# Side-chain preferences at a nanobody interface with a DUF3343 domain

The nanobody examined here covers a surface built largely from β-strands on a DUF3343 domain-containing protein from *Gudongella*. This surface combines a patch of aromatic and aliphatic side chains with an exposed lysine, and continues past a proline to an arginine-bearing loop.

The target sequence, possibly one domain of the protein, is: MKREEYGIITFESTHHAMAAESYLKGQGIFTKTIPTPRDITLSCGLSIMIIKDDIERVKEFRSKGDFRSKAIYSLVIEDGNRKLEMLE

The starting nanobody is: QVQLVETGGGLVQAGGSLRLSCAASGNTFNINTMGWYRQAPGKQRELVAAISDDGYAAYADSVQGRFTISRDNAKNAVYLQMNSLTPEDTAVYFCNAFVIGGGGGPDFYDYWGQGTQVTVSS

Computed backbone of the complex, before any changes:
Amino acid sequence: MKREEYGIITFESTHHAMAAESYLKGQGIFTKTIPTPRDITLSCGLSIMIIKDDIERVKEFRSKGDFRSKAIYSLVIEDGNRKLEMLE
Amino acid sequence: QVQLVETGGGLVQAGGSLRLSCAASGNTFNINTMGWYRQAPGKQRELVAAISDDGYAAYADSVQGRFTISRDNAKNAVYLQMNSLTPEDTAVYFCNAFVIGGGGGPDFYDYWGQGTQVTVSS
Repeated sequence: MKREEYGIITFESTHHAMAAESYLKGQGIFTKTIPTPRDITLSCGLSIMIIKDDIERVKEFRSKGDFRSKAIYSLVIEDGNRKLEMLE
Repeated sequence: QVQLVETGGGLVQAGGSLRLSCAASGNTFNINTMGWYRQAPGKQRELVAAISDDGYAAYADSVQGRFTISRDNAKNAVYLQMNSLTPEDTAVYFCNAFVIGGGGGPDFYDYWGQGTQVTVSS
């Protein structure tokens, strides 16, 4: 049984997405900018994917106001099944 | 392992068009996202466009409405149609393939082509 977990950060604008990418990379967090998953609505078309181990650090940066974002999701892929869950 | 080869760059006058192509080879079935990035002299590499494995595309603000990314999964290829080019679009354009989970865990793998020069003259 194979389980993979990632974080997905969504934004209200591409400007916020680019600023967040720059900030998080500067903190040593590996980020990948991707098209926003289609089942996430009311967000701009660019999102940032991160590994599970970085999710709590990213939440802390967000809560301090170090970057602006709309939401943070957990993406779980288990045996080919995909589940998105909003974390905040 | 994924190898990426870009073609289609060159010199074009402002207002003109170019079409970039990128072919992926190797272990290509795990590619989550393909995209195009560019780097102008003295600047950082920046995202131009990305396209998911289900065909959903997203663009940088600077190219929205002028550039179109597309993907041919049968050929493992990604394309960038660039219209209404301006000298500010001058850069080396890099093809990118992003793979997740290929190592049996939650790992990210970025693969890059060597780049193709696009020069837009005024």

All structures are computed, and every verdict on binding comes from a predicted interface score rather than a measurement. Numbering runs sequentially along each chain, without an antibody scheme. Target residues are labelled as such, and all others belong to the binder.

Initially, CDR3 lies across target Y6, F30, I34 and M49, while CDR2 meets target P35 and R38. Framework Y37 joins N96 and D110 of CDR3 around target K32. Each mutant is made from, and compared with, the current lead, meaning the best design up to that point.

## CDR3 and CDR2 along the target strands and loop

The first mutant, D107->F + F108->Y, alters neighbours in CDR3. D107 only grazes target Y6, whereas F108 rests against target Y6, F30, M49, I50 and I51. Predicted binding is stronger, and both changes enter the current lead. F107 makes a backbone hydrogen bond to target Y6, Y108 keeps target F30 and I51, and the backbones of G101 and G103 now bond to target E4. The loop may be better seated, though neither change can be credited alone.

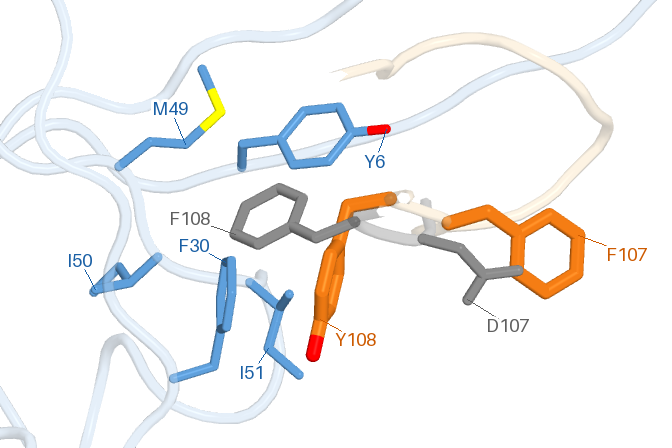
D107->F + F108->Y beside target Y6, F30, M49, I50 and I51, with old side chains in gray, new ones in orange and target residues in blue. Here and below, any dashes link polar atoms that lie close in one sampled model; the discussion ignores those that don't recur across predictions.

In Y56->M + F107->Y, CDR2 gives up a ring that contacts target P35, T36 and R38, and CDR3 gains a hydroxyl on the residue whose backbone bonds to target Y6. This mutant is superior by the score and becomes the current lead. Y107 keeps that bond, lies against target Y6, I51 and K52, and hydrogen-bonds to target D53. M56 touches only target R38, which loses its salt bridge to D54, while binder D53 gains one to target R82. The wider reach of Y107 is a plausible, but not isolated, cause.

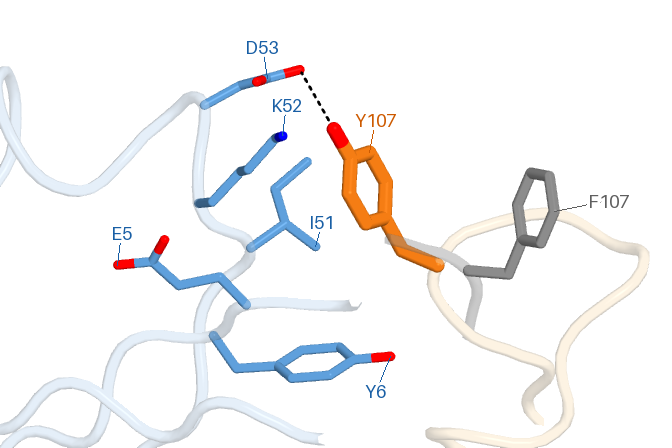
F107->Y with target E5, Y6, I51, K52 and D53.

The pair I51->T + Y108->D replaces a CDR2 residue that skims target P35 and the CDR3 ring lying on target F30 and I51. Predicted binding is weaker. T51 remains peripheral, D108 finds no stable partner, and Y107 loses its backbone bond to target Y6. A short, charged side chain probably suits this nonpolar patch poorly.

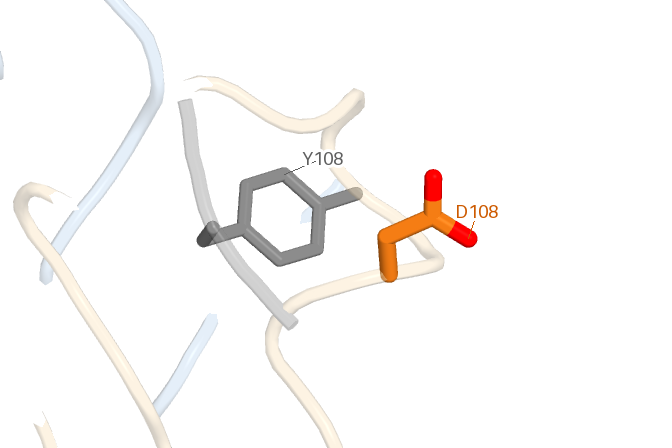
Y108->D, with the old binder laid onto the new pose and no target residue near enough to draw.

D54->Y + G104->Y affects a CDR2 aspartate hydrogen-bonded to target R38 and a CDR3 glycine with no lasting contact. By the score, the result is far inferior. Y54 merely leans on target R38, Y104 finds no partner, and the salt bridge from binder D53 to target R82 disappears. Removing an acid near these arginines may be costly, as may stiffening the glycine-rich loop.

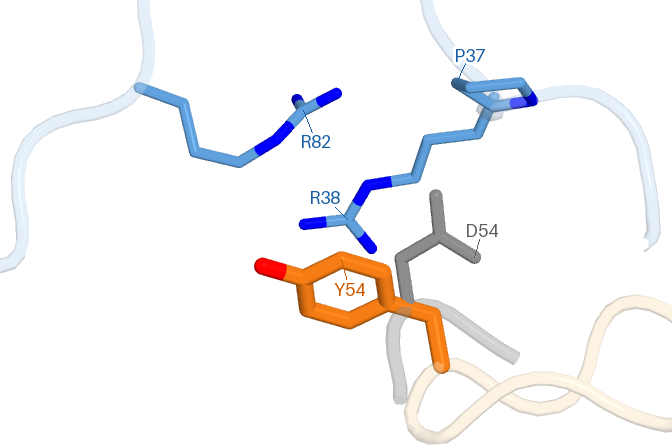
D54->Y with target P37, R38 and R82.

The single change T33->D falls in CDR1, where the threonine lightly brushes target I34 and P35. It gives weaker predicted binding. D33 is just as marginal, but S52 leaves target P35, F98 trades target F30 for target I34, and the bridge to target R82 is lost. A charge beside nonpolar residues may unsettle the surrounding fit.

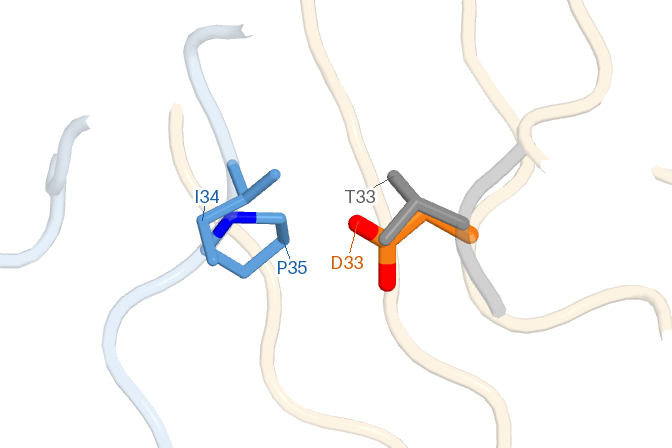
Binder T33->D next to target I34 and P35.

## The nonpolar patch and its borders

I100->V trims one carbon from a CDR3 side chain that touches target Y6, M49 and I77. The mutant is inferior by the score. Valine retains target Y6 and M49 but misses target I77, and binder D53 again parts from target R82. Since the chemistry is otherwise so similar, the reach of isoleucine appears to matter.

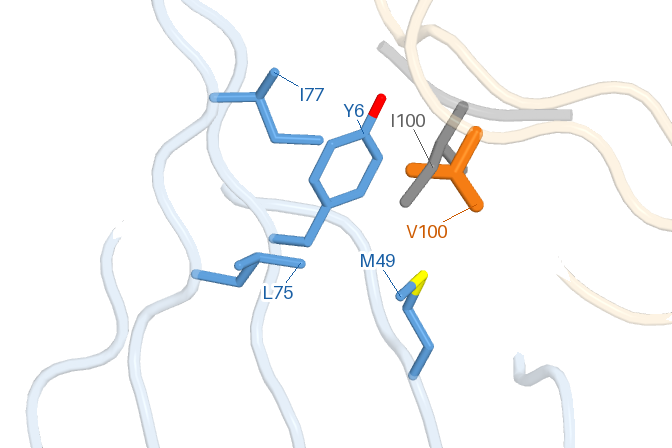
I100->V among target Y6, M49, L75 and I77.

A57->T + F98->W combines a CDR2 position at the fringe of target P35 with a CDR3 ring set against target F30, K32 and M49. Here predicted binding is much weaker. T57 stays at the fringe, and W98 keeps target F30 and K32 but loses target M49. The larger indole may fit badly, although a contribution from T57 cannot be excluded.

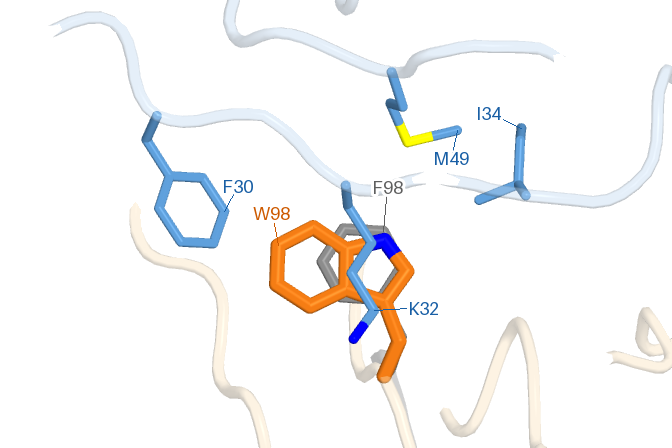
F98->W with target F30, K32, I34 and M49.

In I51->V + G101->A, the isoleucine scarcely meets target P35, while the CDR3 glycine makes backbone hydrogen bonds to target E4 and Y6. Predicted binding is essentially unchanged, and the current lead stands. V51 remains marginal. A101 keeps the bond to target Y6 and exchanges the other for contact with target I77, so loss and gain may cancel.

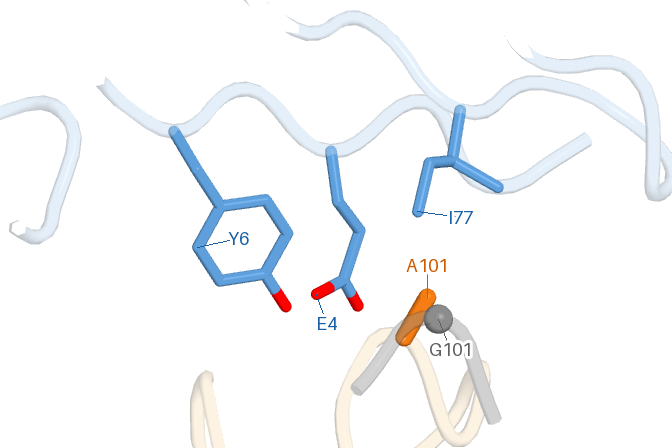
G101->A near target E4, Y6 and I77.

M56->R + Y108->A replaces the methionine against target R38 and the tyrosine against target F30 and I51. This combination proves far inferior by the score. R56 still touches target R38 but brings two positive charges together, and A108 reaches only target F30. Repulsion and reduced nonpolar coverage could both contribute.

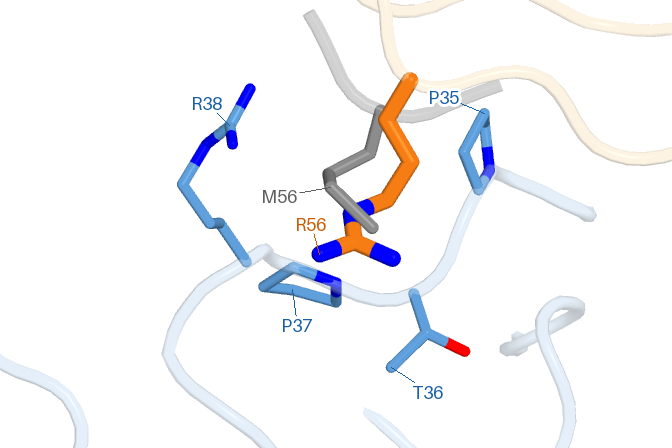
M56->R beside target P35, T36, P37 and R38.

## Around target K32

Y59->L + N96->Y alters a CDR2 residue in slight contact with target L46 and the CDR3 asparagine that hydrogen-bonds to target K32. Predicted binding is far weaker. The complex cannot be modelled with confidence, so no new contacts can be assigned. One possibility is that a bulky ring does not fit the polar cluster around the lysine.

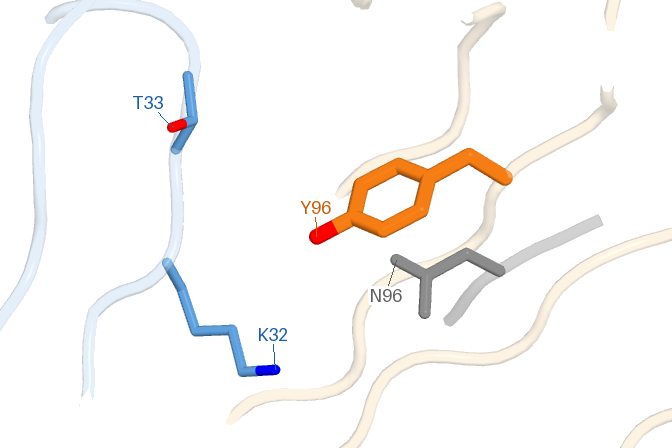
N96->Y with target K32 and T33.

S52->G + N96->R changes the same partner of target K32, along with a CDR2 serine resting on target P35. The score places this mutant far below the current lead, and its pose is also unreliable. Arginine would bring length and positive charge toward the lysine, but that explanation rests on chemistry alone, and losing the serine may matter too.

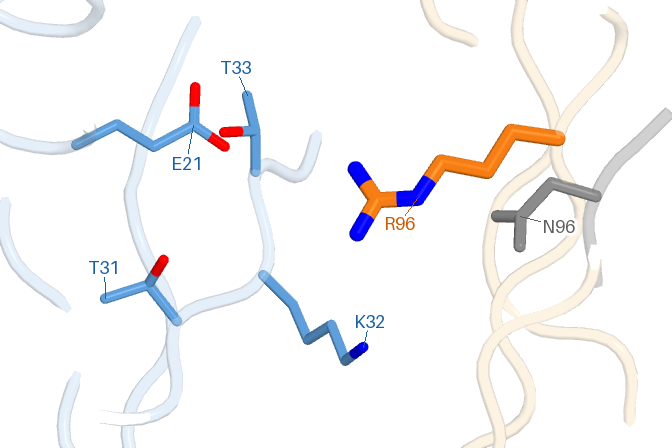
N96->R with target E21, T31, K32 and T33.

F98->G removes the ring that contacts target F30, K32 and M49. Predicted binding becomes much weaker. Glycine hardly reaches target K32, and Y37 loses its hydrogen bond to that lysine, although Y108 now touches it. Because this change is made alone, it shows the value of F98 in the model; the ring probably both covers the patch and helps position the lysine.

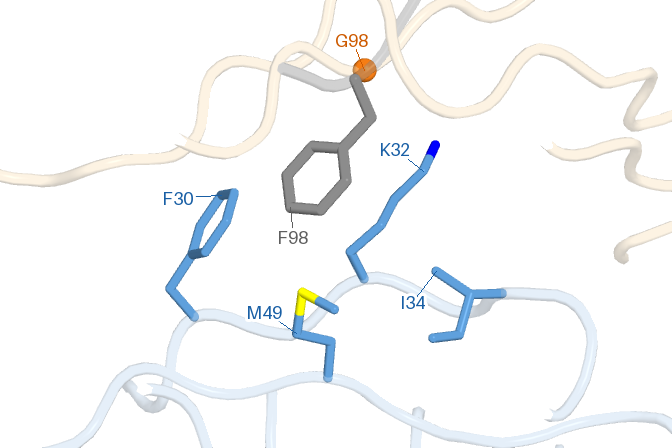
F98->G with target F30, K32, I34 and M49.

## CDR1 and the contacts of CDR3

N32->A shortens a CDR1 residue that makes only glancing contact with target R82. The mutant is superior by the score and is carried forward as the current lead. A32 has no persistent contact, but L47 gains target L46, F98 gains target I34, and D54 recovers its salt bridge to target R38. The same gains occur in the much poorer M56->R + Y108->A, so the contacts do not fully explain the result.

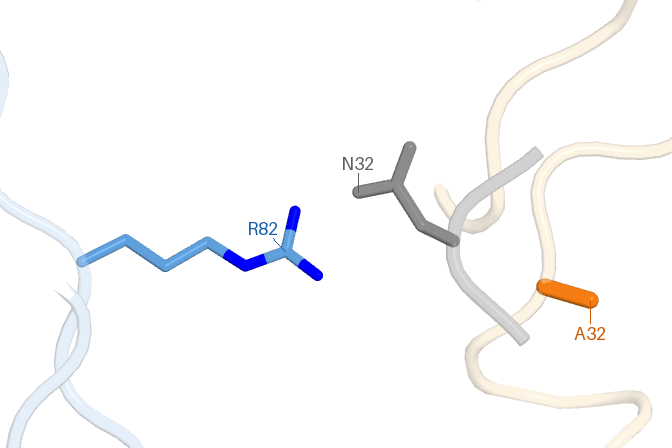
Binder N32->A near target R82.

T33->D + G101->D places acids at a CDR1 site that grazes target P35 and a CDR3 site whose backbone bonds to target E4. Much weaker predicted binding follows. D33 stays marginal, whereas D101 sits close to the like charge of target E4, and both it and G103 lack the earlier backbone bonds to that glutamate. Repulsion probably adds to the penalty seen with T33->D alone.

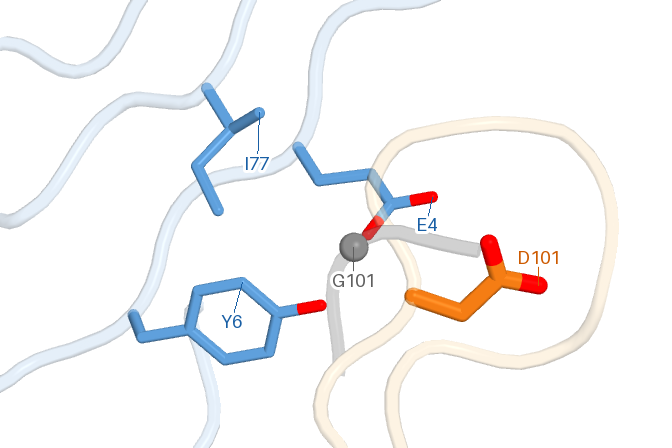
G101->D with target E4, Y6 and I77.

N96->Q + F98->W enlarges both the amide bonded to target K32 and the ring against target F30, K32, I34 and M49. By the score it is far inferior. Q96 loses the hydrogen bond, W98 loses target F30, and Y108 separates from target I51. Even conservative enlargement seems hard to accommodate here, though neither change is tested alone.

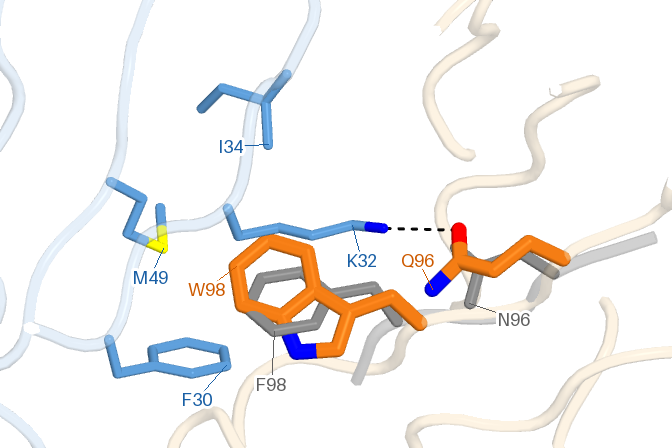
N96->Q + F98->W with target F30, K32, I34 and M49.

S52->Y + D110->W puts aromatic rings in place of a serine now just brushing target P35 and the CDR3 aspartate that forms a salt bridge with target K32. Predicted binding is far weaker, and no trustworthy pose emerges. Loss of the lysine's countercharge and crowding near the proline are both possible causes.

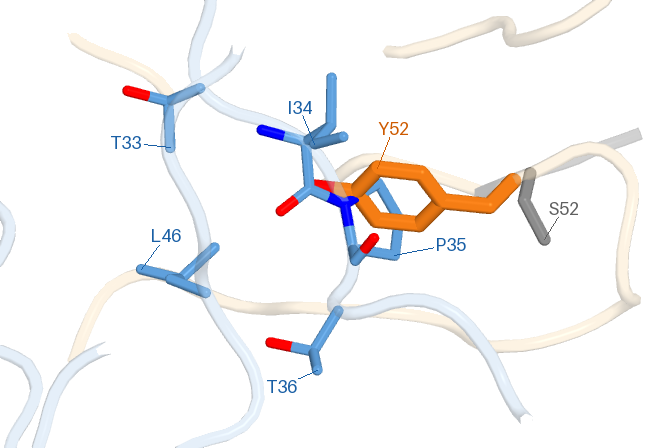
S52->Y, with the mutant laid onto the earlier design's pose, beside target T33, I34, P35, T36 and L46.

## The interface as a whole

The best design is the N32->A mutant, which differs from the start by N32->A + Y56->M + D107->Y + F108->Y. Its predicted binding is far stronger than that of the starting nanobody, and its interface is modelled with confidence.

Its sequence is: QVQLVETGGGLVQAGGSLRLSCAASGNTFNIATMGWYRQAPGKQRELVAAISDDGMAAYADSVQGRFTISRDNAKNAVYLQMNSLTPEDTAVYFCNAFVIGGGGGPYYYDYWGQGTQVTVSS

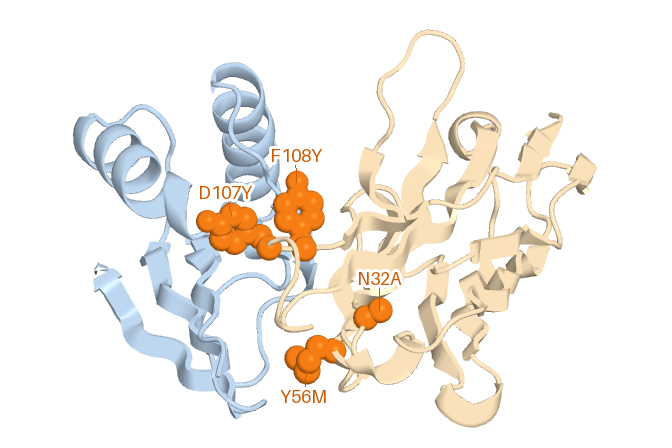
The whole final complex, with the target in pale blue, the binder in pale orange and side chains that differ from the start as orange spheres.

The predictions favor a binder that surrounds target K32 with the polar groups of Y37, N96 and D110, and covers the adjoining patch with closely fitted side chains. These are phenylalanine at 98, isoleucine at 100 to reach target I77, and tyrosines at 107 and 108 over target Y6, F30 and I51. They also favor a small, uncharged residue at 101, acids at binder positions 53 and 54 facing target R82 and R38, a neutral residue such as methionine at 56, and alanine over asparagine at 32.

They disfavor stripping the ring from position 98, shortening 100, or placing an acid at 33. With less certainty, because the evidence comes from paired changes, they also argue against larger residues at 96 or 98, removing the acid at 54 or 110, losing the ring at 108, and setting like charges beside target E4 or R38.